# Mutating a nanobody against a Bacillales phosphotransferase

The starting design is a 116-residue nanobody that sits against helices and a neighbouring loop of its target, a phosphotransferase from Bacillales. All structures and binding outcomes here are computed, and none has been measured.

Target sequence: MKKLDKQAFEFTIHKKSMAAKMNKIKQTFGVSEALWGRWQKWLADESMWPTHSSFIHGDLHPAHILVTPDGRVTGLLDWTEGEVADPATDFVIFYFLFGEEKLAEMIKLYEQAGGKTCPRMQEHIIELSSAYPIAVALFAERSGLEDYYAMARAGFGVDEHGNELSTD

Starting nanobody: EVQLVESGGGLVQAGGSLRLFCAASGFTVSGYYMAWLRQAPGKRREWVALINPGGGKAYADSVKDRFTISRDNAKNTVSLQMNSLKPEDTAIYFCARWLAPGYTLWGQGTQVTVSS

Predicted starting complex, target first:
Amino acid sequence: MKKLDKQAFEFTIHKKSMAAKMNKIKQTFGVSEALWGRWQKWLADESMWPTHSSFIHGDLHPAHILVTPDGRVTGLLDWTEGEVADPATDFVIFYFLFGEEKLAEMIKLYEQAGGKTCPRMQEHIIELSSAYPIAVALFAERSGLEDYYAMARAGFGVDEHGNELSTD
Amino acid sequence: EVQLVESGGGLVQAGGSLRLFCAASGFTVSGYYMAWLRQAPGKRREWVALINPGGGKAYADSVKDRFTISRDNAKNTVSLQMNSLKPEDTAIYFCARWLAPGYTLWGQGTQVTVSS
Repeated sequence: MKKLDKQAFEFTIHKKSMAAKMNKIKQTFGVSEALWGRWQKWLADESMWPTHSSFIHGDLHPAHILVTPDGRVTGLLDWTEGEVADPATDFVIFYFLFGEEKLAEMIKLYEQAGGKTCPRMQEHIIELSSAYPIAVALFAERSGLEDYYAMARAGFGVDEHGNELSTD
Repeated sequence: EVQLVESGGGLVQAGGSLRLFCAASGFTVSGYYMAWLRQAPGKRREWVALINPGGGKAYADSVKDRFTISRDNAKNTVSLQMNSLKPEDTAIYFCARWLAPGYTLWGQGTQVTVSS
């Protein structure tokens, strides 16, 4: 069936696409040894990646489900500018804002609301967050904005020459 | 609940020094990309300094070797030591938590004026 094949194909493409992006970033920006090693370990662990057609679809966003007992998350519906908005990005931003424990709760609520999940989704999202600077770099290239180039380089742990940042 | 509050701005003569502070509440600064940006009248906001979660620091060319960004995890603050100030450093300085376009948390800013 074409629909099922597309879902499986998109998952495979996303991992291969991520690996290709990582290689390009290493060549064009540079990447710290620690981050590169983390990425290679993530890529090598097949069990961390969604299998057999997990297709993160944009129809159901975490922002529509975010609840405390009072059912509100201020400002999340406005959190995207339409350029990197997808469910995976929403989960990464949620993780950055609220931490690992809240991410686990959100994944459970997402699944209860009909969202598709995978066995190690939380671990995948946490590792995906380490690759978030790639999305920032792509935005910087499209926009030409030096602020975002600086943000991306800092995320890769390098300066404008590709050398590792000083911690002093 | 979640906010950044800058302080330490003021009027200073060229060649002088100032230290800016950014107090964060509602989140822990050590887990985020924290940055200082500035905006002079009639100019675009430009980044000045940043510190990543691992403690790596970067600076814009215009301030390199004169400004130092620091993070105090115990006080949950980020600071900017500004030395050898020049009139062109005159601007409103903003503390920011960088996440993504549209997801940057900004402080209200603190004015720095450098007189000749």

Numbering runs sequentially along each chain, without an antibody scheme. The nanobody's Tyr33, Trp47, Leu50 and Trp98 cover the target from Glu146 to Gly155, while Leu99, Ala100 and Pro101 in CDR3 meet a largely aromatic patch.

Each trial mutates the template, meaning the best design so far. Mutated residues always belong to the nanobody, and their contact partners to the target.

## Gly54Asp + Pro101Asp

Gly54 in CDR2 grazes the target's Thr167, and Pro101 rests on Phe139 and Tyr148. Might aspartate at both positions be expected to weaken binding?

Yes, far poorer binding is expected, and no reliable pose emerges. Either new charge could be responsible.

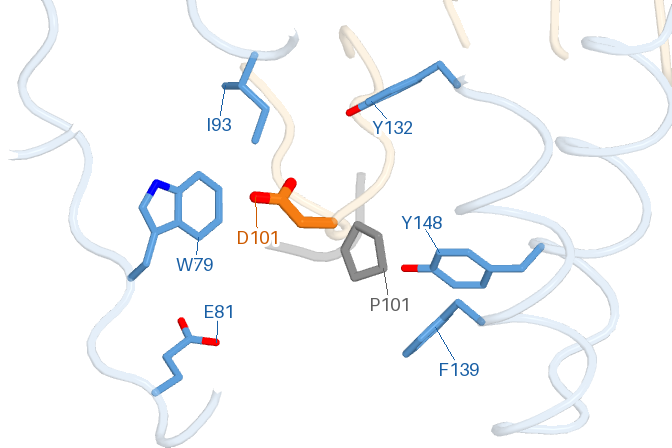
Pro101Asp is shown with the old side chain gray, the new one orange and target residues, including Tyr132, Phe139 and Tyr148, blue. Dashes in these pictures mark polar contacts in a single prediction; the description keeps to bonds found in a majority of the models.

## Ala58Leu + Pro101Asp

Ala58 in CDR2 only brushes the target's Leu165, while Pro101 lies against Phe139 and Tyr148. What is the effect of leucine at 58 with aspartate at 101?

Predicted binding improves greatly, and this variant becomes the template. Leu58 nestles against Ala150, Arg153, Ala154, Asp159 and Leu165. Asp101 touches Leu76, Leu77 and Tyr132, and hydrogen-bonds to Tyr132 and the Leu76 backbone, with a further backbone hydrogen bond to Tyr148.

The pose also shifts. The nanobody's Lys64 gains a salt bridge to Glu160, its Ala100 reaches Phe96, and its Tyr103 hydrogen-bonds to Asp147. Its Tyr32 and Trp47 lose hydrogen bonds to Phe96 and Asp147 respectively, and its Lys57 leaves Asp168. Leucine plausibly fills space that alanine leaves empty while aspartate adds polar contacts, but neither can take sole credit.

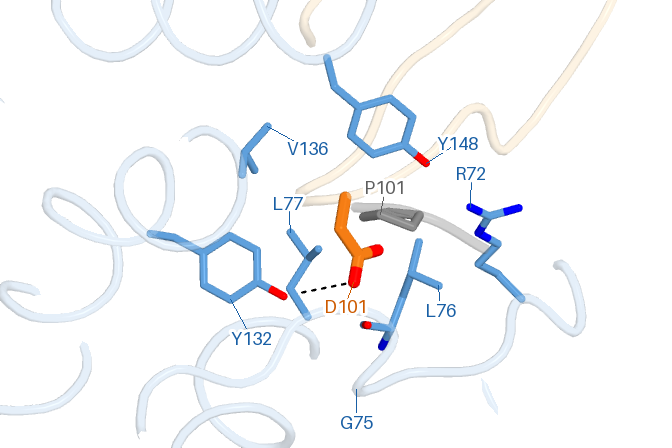
Pro101Asp appears with target residues Leu76, Leu77, Tyr132 and Tyr148.

## Leu58Phe + Arg97Lys

Leu58 occupies the target's niche around Ala150, Ala154 and Leu165, and Arg97 in CDR3 forms a salt bridge with Asp70. With phenylalanine and lysine in their places, should the design keep, gain or lose binding?

It is predicted to lose heavily, with no dependable pose. The rigid ring may crowd the niche, or lysine may fail to reproduce arginine's salt bridge.

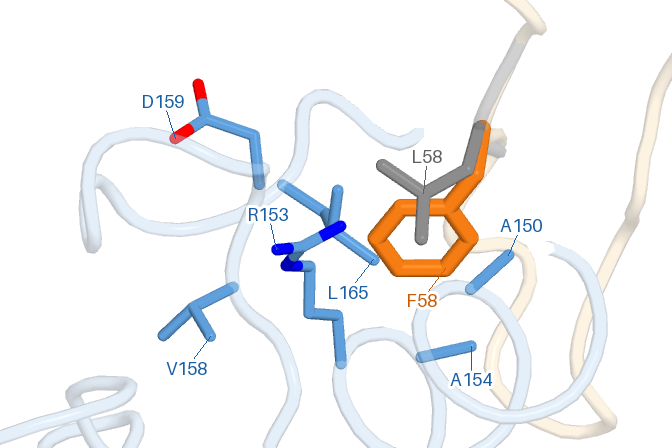
Leu58Phe is laid onto the template's pose beside target residues Ala150, Arg153, Ala154 and Leu165.

## Tyr33Arg + Leu50Met

Tyr33 in CDR1 covers the target's Met151, Ala154 and Gly155 and hydrogen-bonds to the Gly155 backbone. Leu50 in CDR2 meets Ala150, Met151 and Ala154. Would arginine at 33 and methionine at 50 tend to improve or spoil binding?

They are predicted to spoil it badly, leaving the nanobody's placement uncertain. A charge and a more flexible side chain may both suit this nonpolar surface poorly.

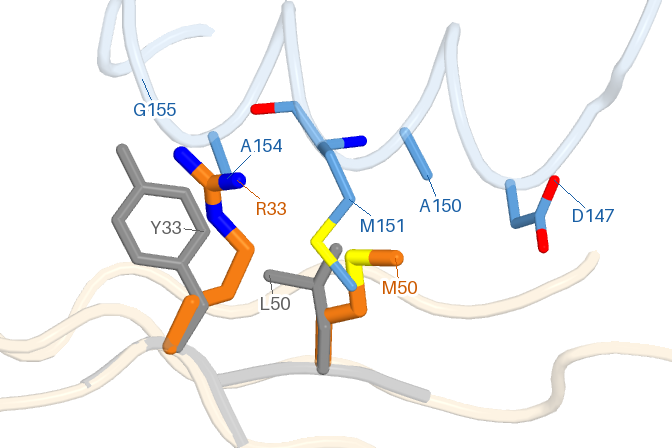
Tyr33Arg + Leu50Met is laid onto the template's pose near target residues Ala150, Met151, Ala154 and Gly155.

## Gly54Asp

Gly54 makes only glancing contact with the target's Thr167. Might aspartate here, as the only mutation, make binding poorer?

Yes, binding should be much poorer, and no trustworthy pose is found. The loop may need glycine's backbone freedom, or the acidic end of the target may repel aspartate. This mutation could therefore account for the first trial's result.

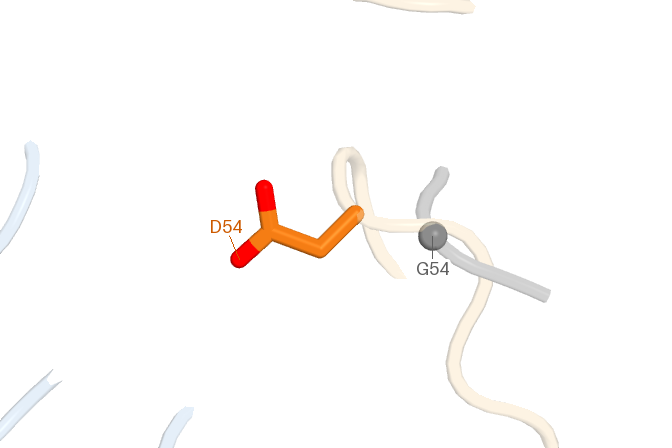
Gly54Asp is shown with no target residue close enough to draw.

## Ala35Asn + Asp101Arg

Ala35 in CDR1 skims the target's Met151. Asp101 touches Leu77 and has hydrogen bonds with Leu76, Tyr132 and Tyr148. How do asparagine at 35 and arginine at 101 affect binding?

Predicted binding suffers, so the template stands. Asn35 still scarcely reaches Met151. Arg101 keeps the packing against Tyr132 and the backbone bond to Tyr148, but loses the Tyr132 hydrogen bond and the contacts with Leu76 and Leu77. Those losses may explain the decline, although Asn35 could contribute.

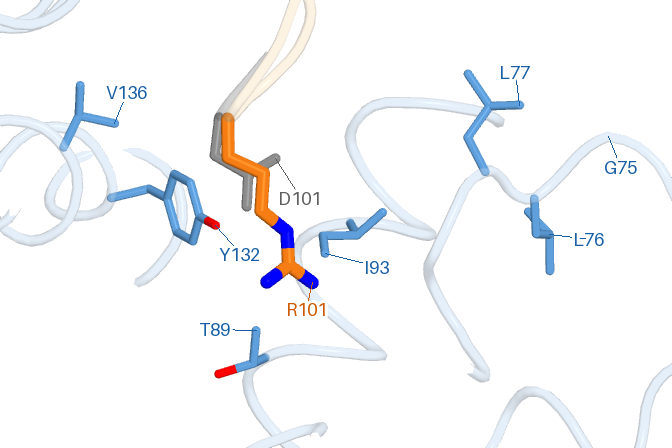
Asp101Arg appears with target residues Leu76, Leu77 and Tyr132.

## Leu50Met + Trp98Met

Leu50 rests on the target's Ala150, Met151 and Ala154, and Trp98 in CDR3 on Tyr148 and Met151. Is a variant with methionine at both likely to keep, gain or lose binding?

A large loss is expected, with no settled pose. Methionine is also hydrophobic, so shape probably matters at one or both positions.

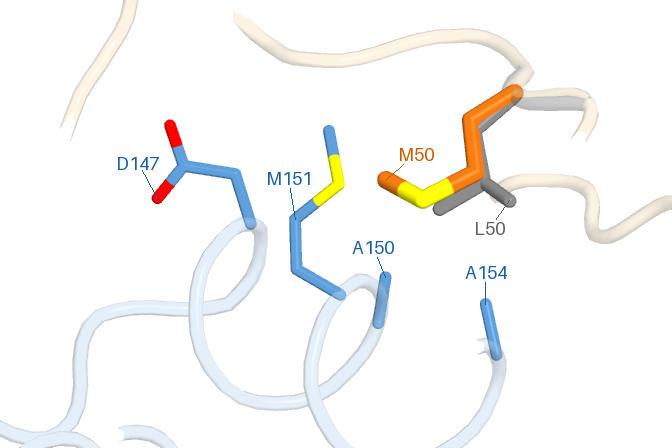
Leu50Met is laid onto the template's pose by target residues Ala150, Met151 and Ala154.

## Trp98Tyr

Trp98 presses its double ring against the target's Tyr148 and Met151. Would tyrosine improve or spoil binding?

It severely spoils predicted binding, and the complex cannot be modelled reliably. An aromatic ring alone seems insufficient, perhaps because tyrosine covers less surface and brings a hydroxyl into a largely nonpolar site.

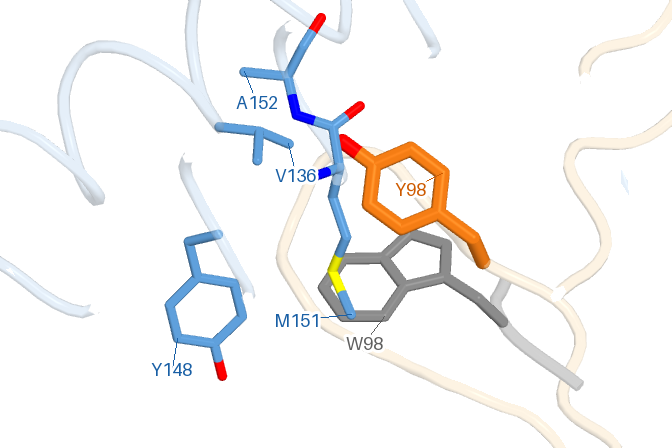
Trp98Tyr appears with target residues Val136, Tyr148 and Met151.

## Trp98Val + Leu99Arg

Trp98 contacts the target's Tyr148 and Met151, while its neighbour Leu99 lies on Phe96 and Leu97. Might valine at 98 and arginine at 99 weaken binding?

Yes, much weaker binding is predicted, without a credible pose. Valine may leave a gap, and arginine may place a charge against hydrophobic side chains, but the effects cannot be separated.

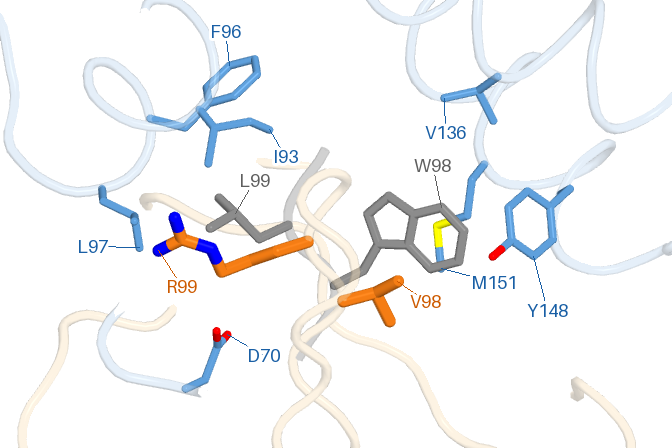
Trp98Val + Leu99Arg is laid onto the template's pose near target residues Phe96, Leu97, Tyr148 and Met151.

## Tyr33Asp

Tyr33 lies over the target's Met151 and Ala154 and bonds to the Gly155 backbone. What effect does aspartate have here?

The computed effect is strongly unfavourable, and no clear pose results. A carboxylate would probably shed water here without finding a compensating positive charge.

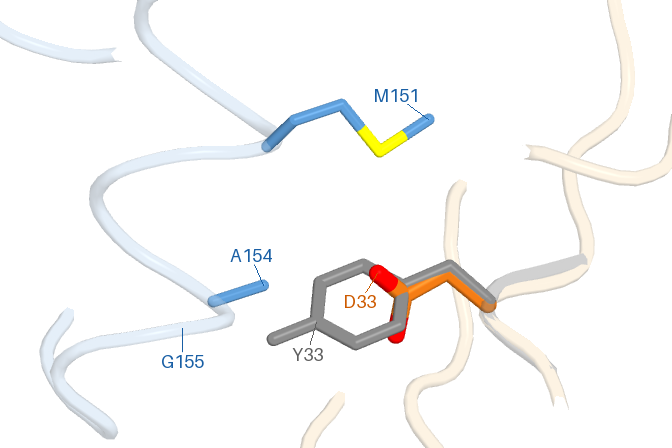
Tyr33Asp is laid onto the template's pose beside target residues Met151, Ala154 and Gly155.

## Gly56Tyr + Trp98Ile

Gly56 in CDR2 lightly touches the target's Leu165, Ser166 and Thr167, and Trp98 leans on Tyr148 and Met151. With tyrosine at 56 and isoleucine at 98, should binding hold, rise or fall?

It is predicted to fall sharply, leaving the pose unresolved. Tyrosine may crowd the target's loop, while isoleucine may be too small to replace tryptophan.

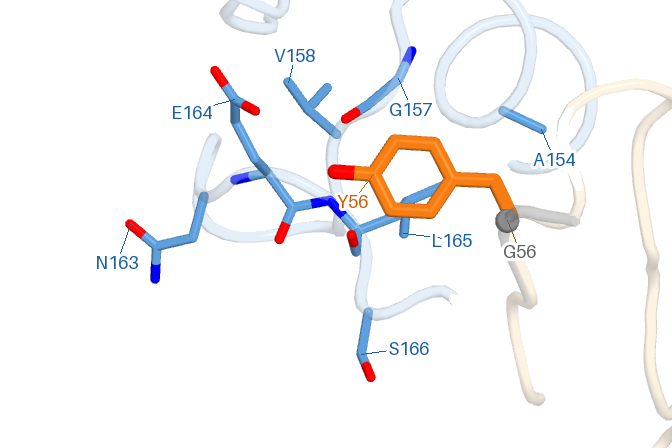
Gly56Tyr is laid onto the template's pose near target residues Val158, Leu165 and Ser166.

## Tyr33Gly + Tyr103Glu

Tyr33 covers the target's Met151, Ala154 and Gly155. Tyr103 in CDR3 touches Met151 and hydrogen-bonds to Asp147. Would glycine at 33 and glutamate at 103 help or harm binding?

They are expected to harm it greatly, and no convincing pose appears. Both rings beside Met151 are gone, and glutamate may also repel Asp147.

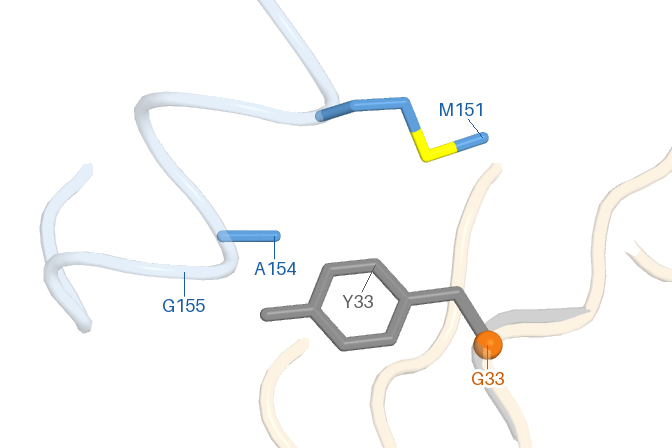
Tyr33Gly is laid onto the template's pose by target residues Met151, Ala154 and Gly155.

## Leu50Trp

Leu50 fits against the target's Ala150, Met151 and Ala154. Might the tryptophan variant bind more poorly?

Yes, it is predicted to bind far more poorly, with no firm placement. The small alanines probably let the helix approach too closely to leave room for a double ring.

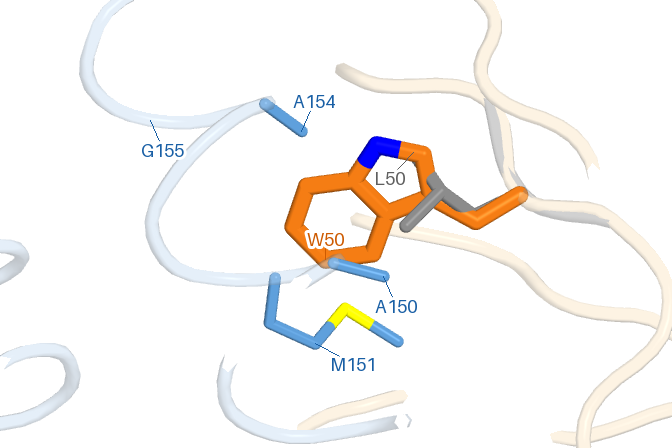
Leu50Trp is laid onto the template's pose against target residues Ala150, Met151 and Ala154.

## Tyr33Trp + Leu99Met

Tyr33 meets the target's Met151, Ala154 and Gly155, and Leu99 meets Phe96 and Leu97. How does binding respond to tryptophan at 33 and methionine at 99?

Modelled binding suffers greatly, and the pose is too uncertain for contacts to explain why. Extra bulk at 33 and the loss of leucine's branched shape are both candidates.

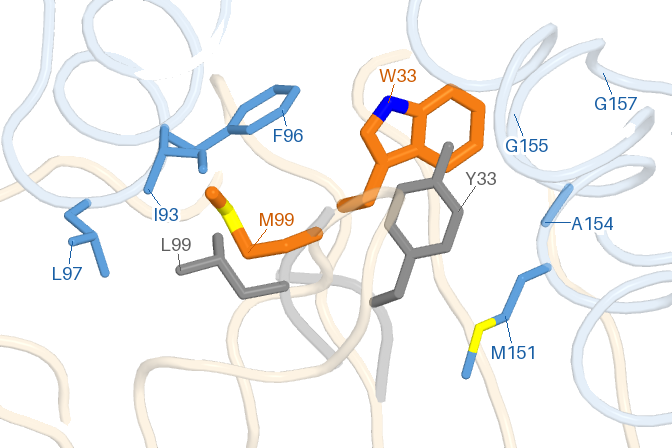
Tyr33Trp + Leu99Met appears with target residues Phe96, Leu97, Met151 and Ala154.

## Tyr33Arg

Tyr33 rests on the target's Met151 and Ala154 and hydrogen-bonds to Gly155. With arginine here and Leu50 intact, is the design likely to keep, gain or lose binding?

A steep loss is predicted, with no reliable pose. Together with Tyr33Asp, this suggests that the site accepts neither sign of charge.

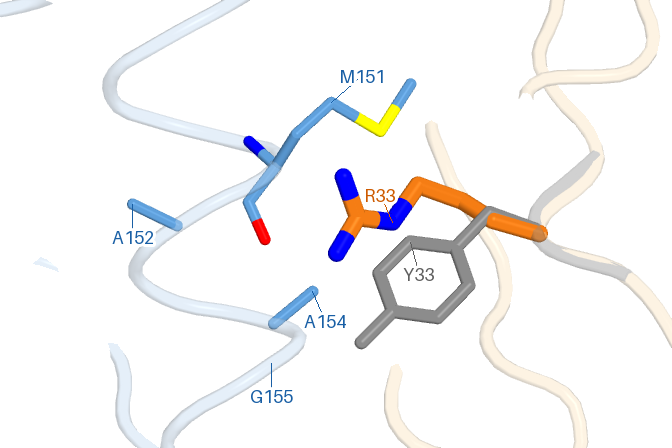
Tyr33Arg is laid onto the template's pose near target residues Met151, Ala154 and Gly155.

## Tyr33Asn

Tyr33 spans the target's Met151, Ala154 and Gly155, with a hydrogen bond to the Gly155 backbone. Would asparagine tend to improve or spoil binding?

It improves predicted binding, and this variant becomes the template. Asn33 touches only Met151, so the ring and its hydrogen bond appear dispensable. The reduced contact does not itself explain the gain, though a compact, neutral side chain may let neighbouring residues settle better.

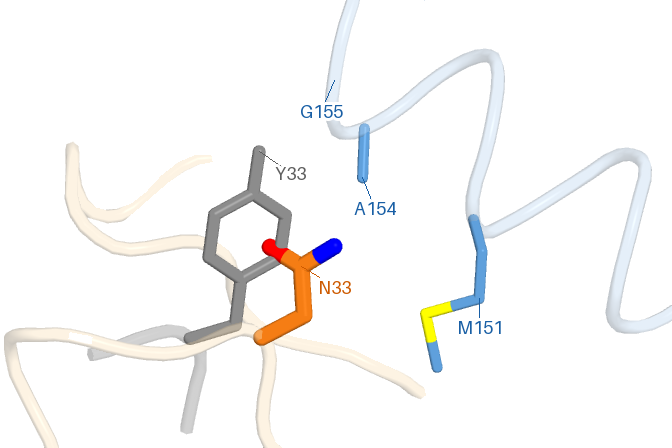
Tyr33Asn appears with target residues Met151, Ala154 and Gly155.

## Leu58Trp

Leu58 sits among the target's Ala150, Arg153, Ala154, Asp159 and Leu165. Might tryptophan here weaken binding?

Yes, far weaker binding is expected, and no dependable pose remains. The niche probably has room for leucine but not a large ring, which also fits the trial containing Leu58Phe.

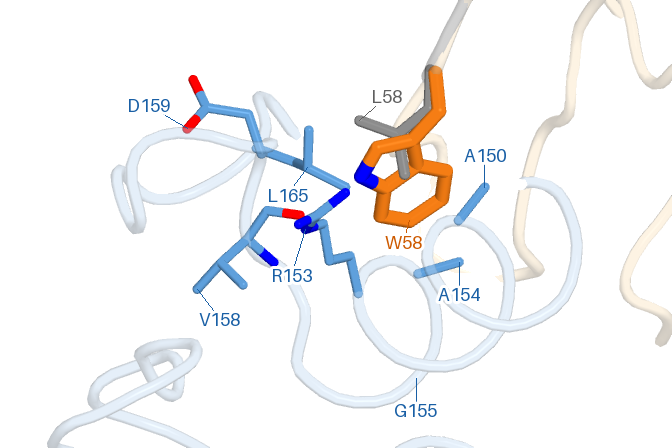
Leu58Trp is laid onto the template's pose among target residues Ala150, Arg153, Asp159 and Leu165.

## Ala58Leu + Pro101Asp + Tyr33Asn

The best design overall carries these three mutations and is predicted to bind far better than the starting nanobody, with a confidently modelled interface.

Final nanobody: EVQLVESGGGLVQAGGSLRLFCAASGFTVSGYNMAWLRQAPGKRREWVALINPGGGKLYADSVKDRFTISRDNAKNTVSLQMNSLKPEDTAIYFCARWLADGYTLWGQGTQVTVSS

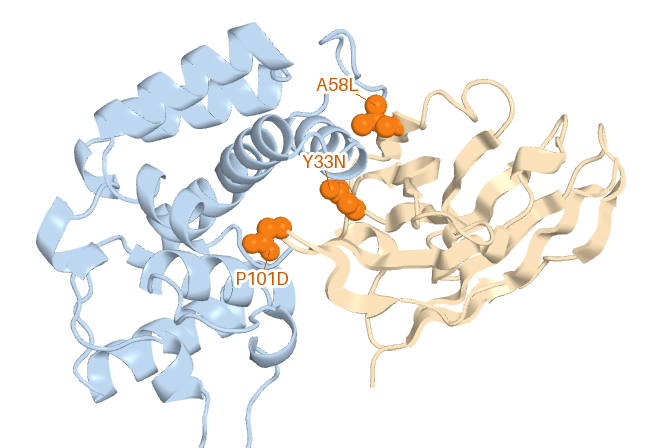
The final complex shows the target in pale blue, the nanobody in pale orange and the mutated side chains as orange spheres.

## What this target wants from a binder

The predictions favour closely fitted hydrophobic side chains along the target helix bearing Ala150, Met151 and Ala154. The nanobody supplies leucines at 50 and 58 and tryptophans at 47 and 98, while its Leu99 covers the target's Phe96 and Leu97. Position 33 does best with compact, neutral asparagine.

Polar contacts surround this core. The nanobody's Asp101 hydrogen-bonds to Tyr132 and Tyr148, despite lying near the target's Asp5, and its Tyr103 bonds to Asp147. Its Gly54 and Gly56 pair backbone to backbone with Asp168 and Ser166, and its Lys64 and Arg71 form salt bridges with Glu160 and Asp168. Of these polar contributors, only Gly54 is tested alone.

The predictions argue most clearly against charge at 33, aspartate at 54, tryptophan at 50 or 58, and trading Trp98 for a smaller side chain. They favour matching each side chain to the space available and keeping charge off the helix's nonpolar face.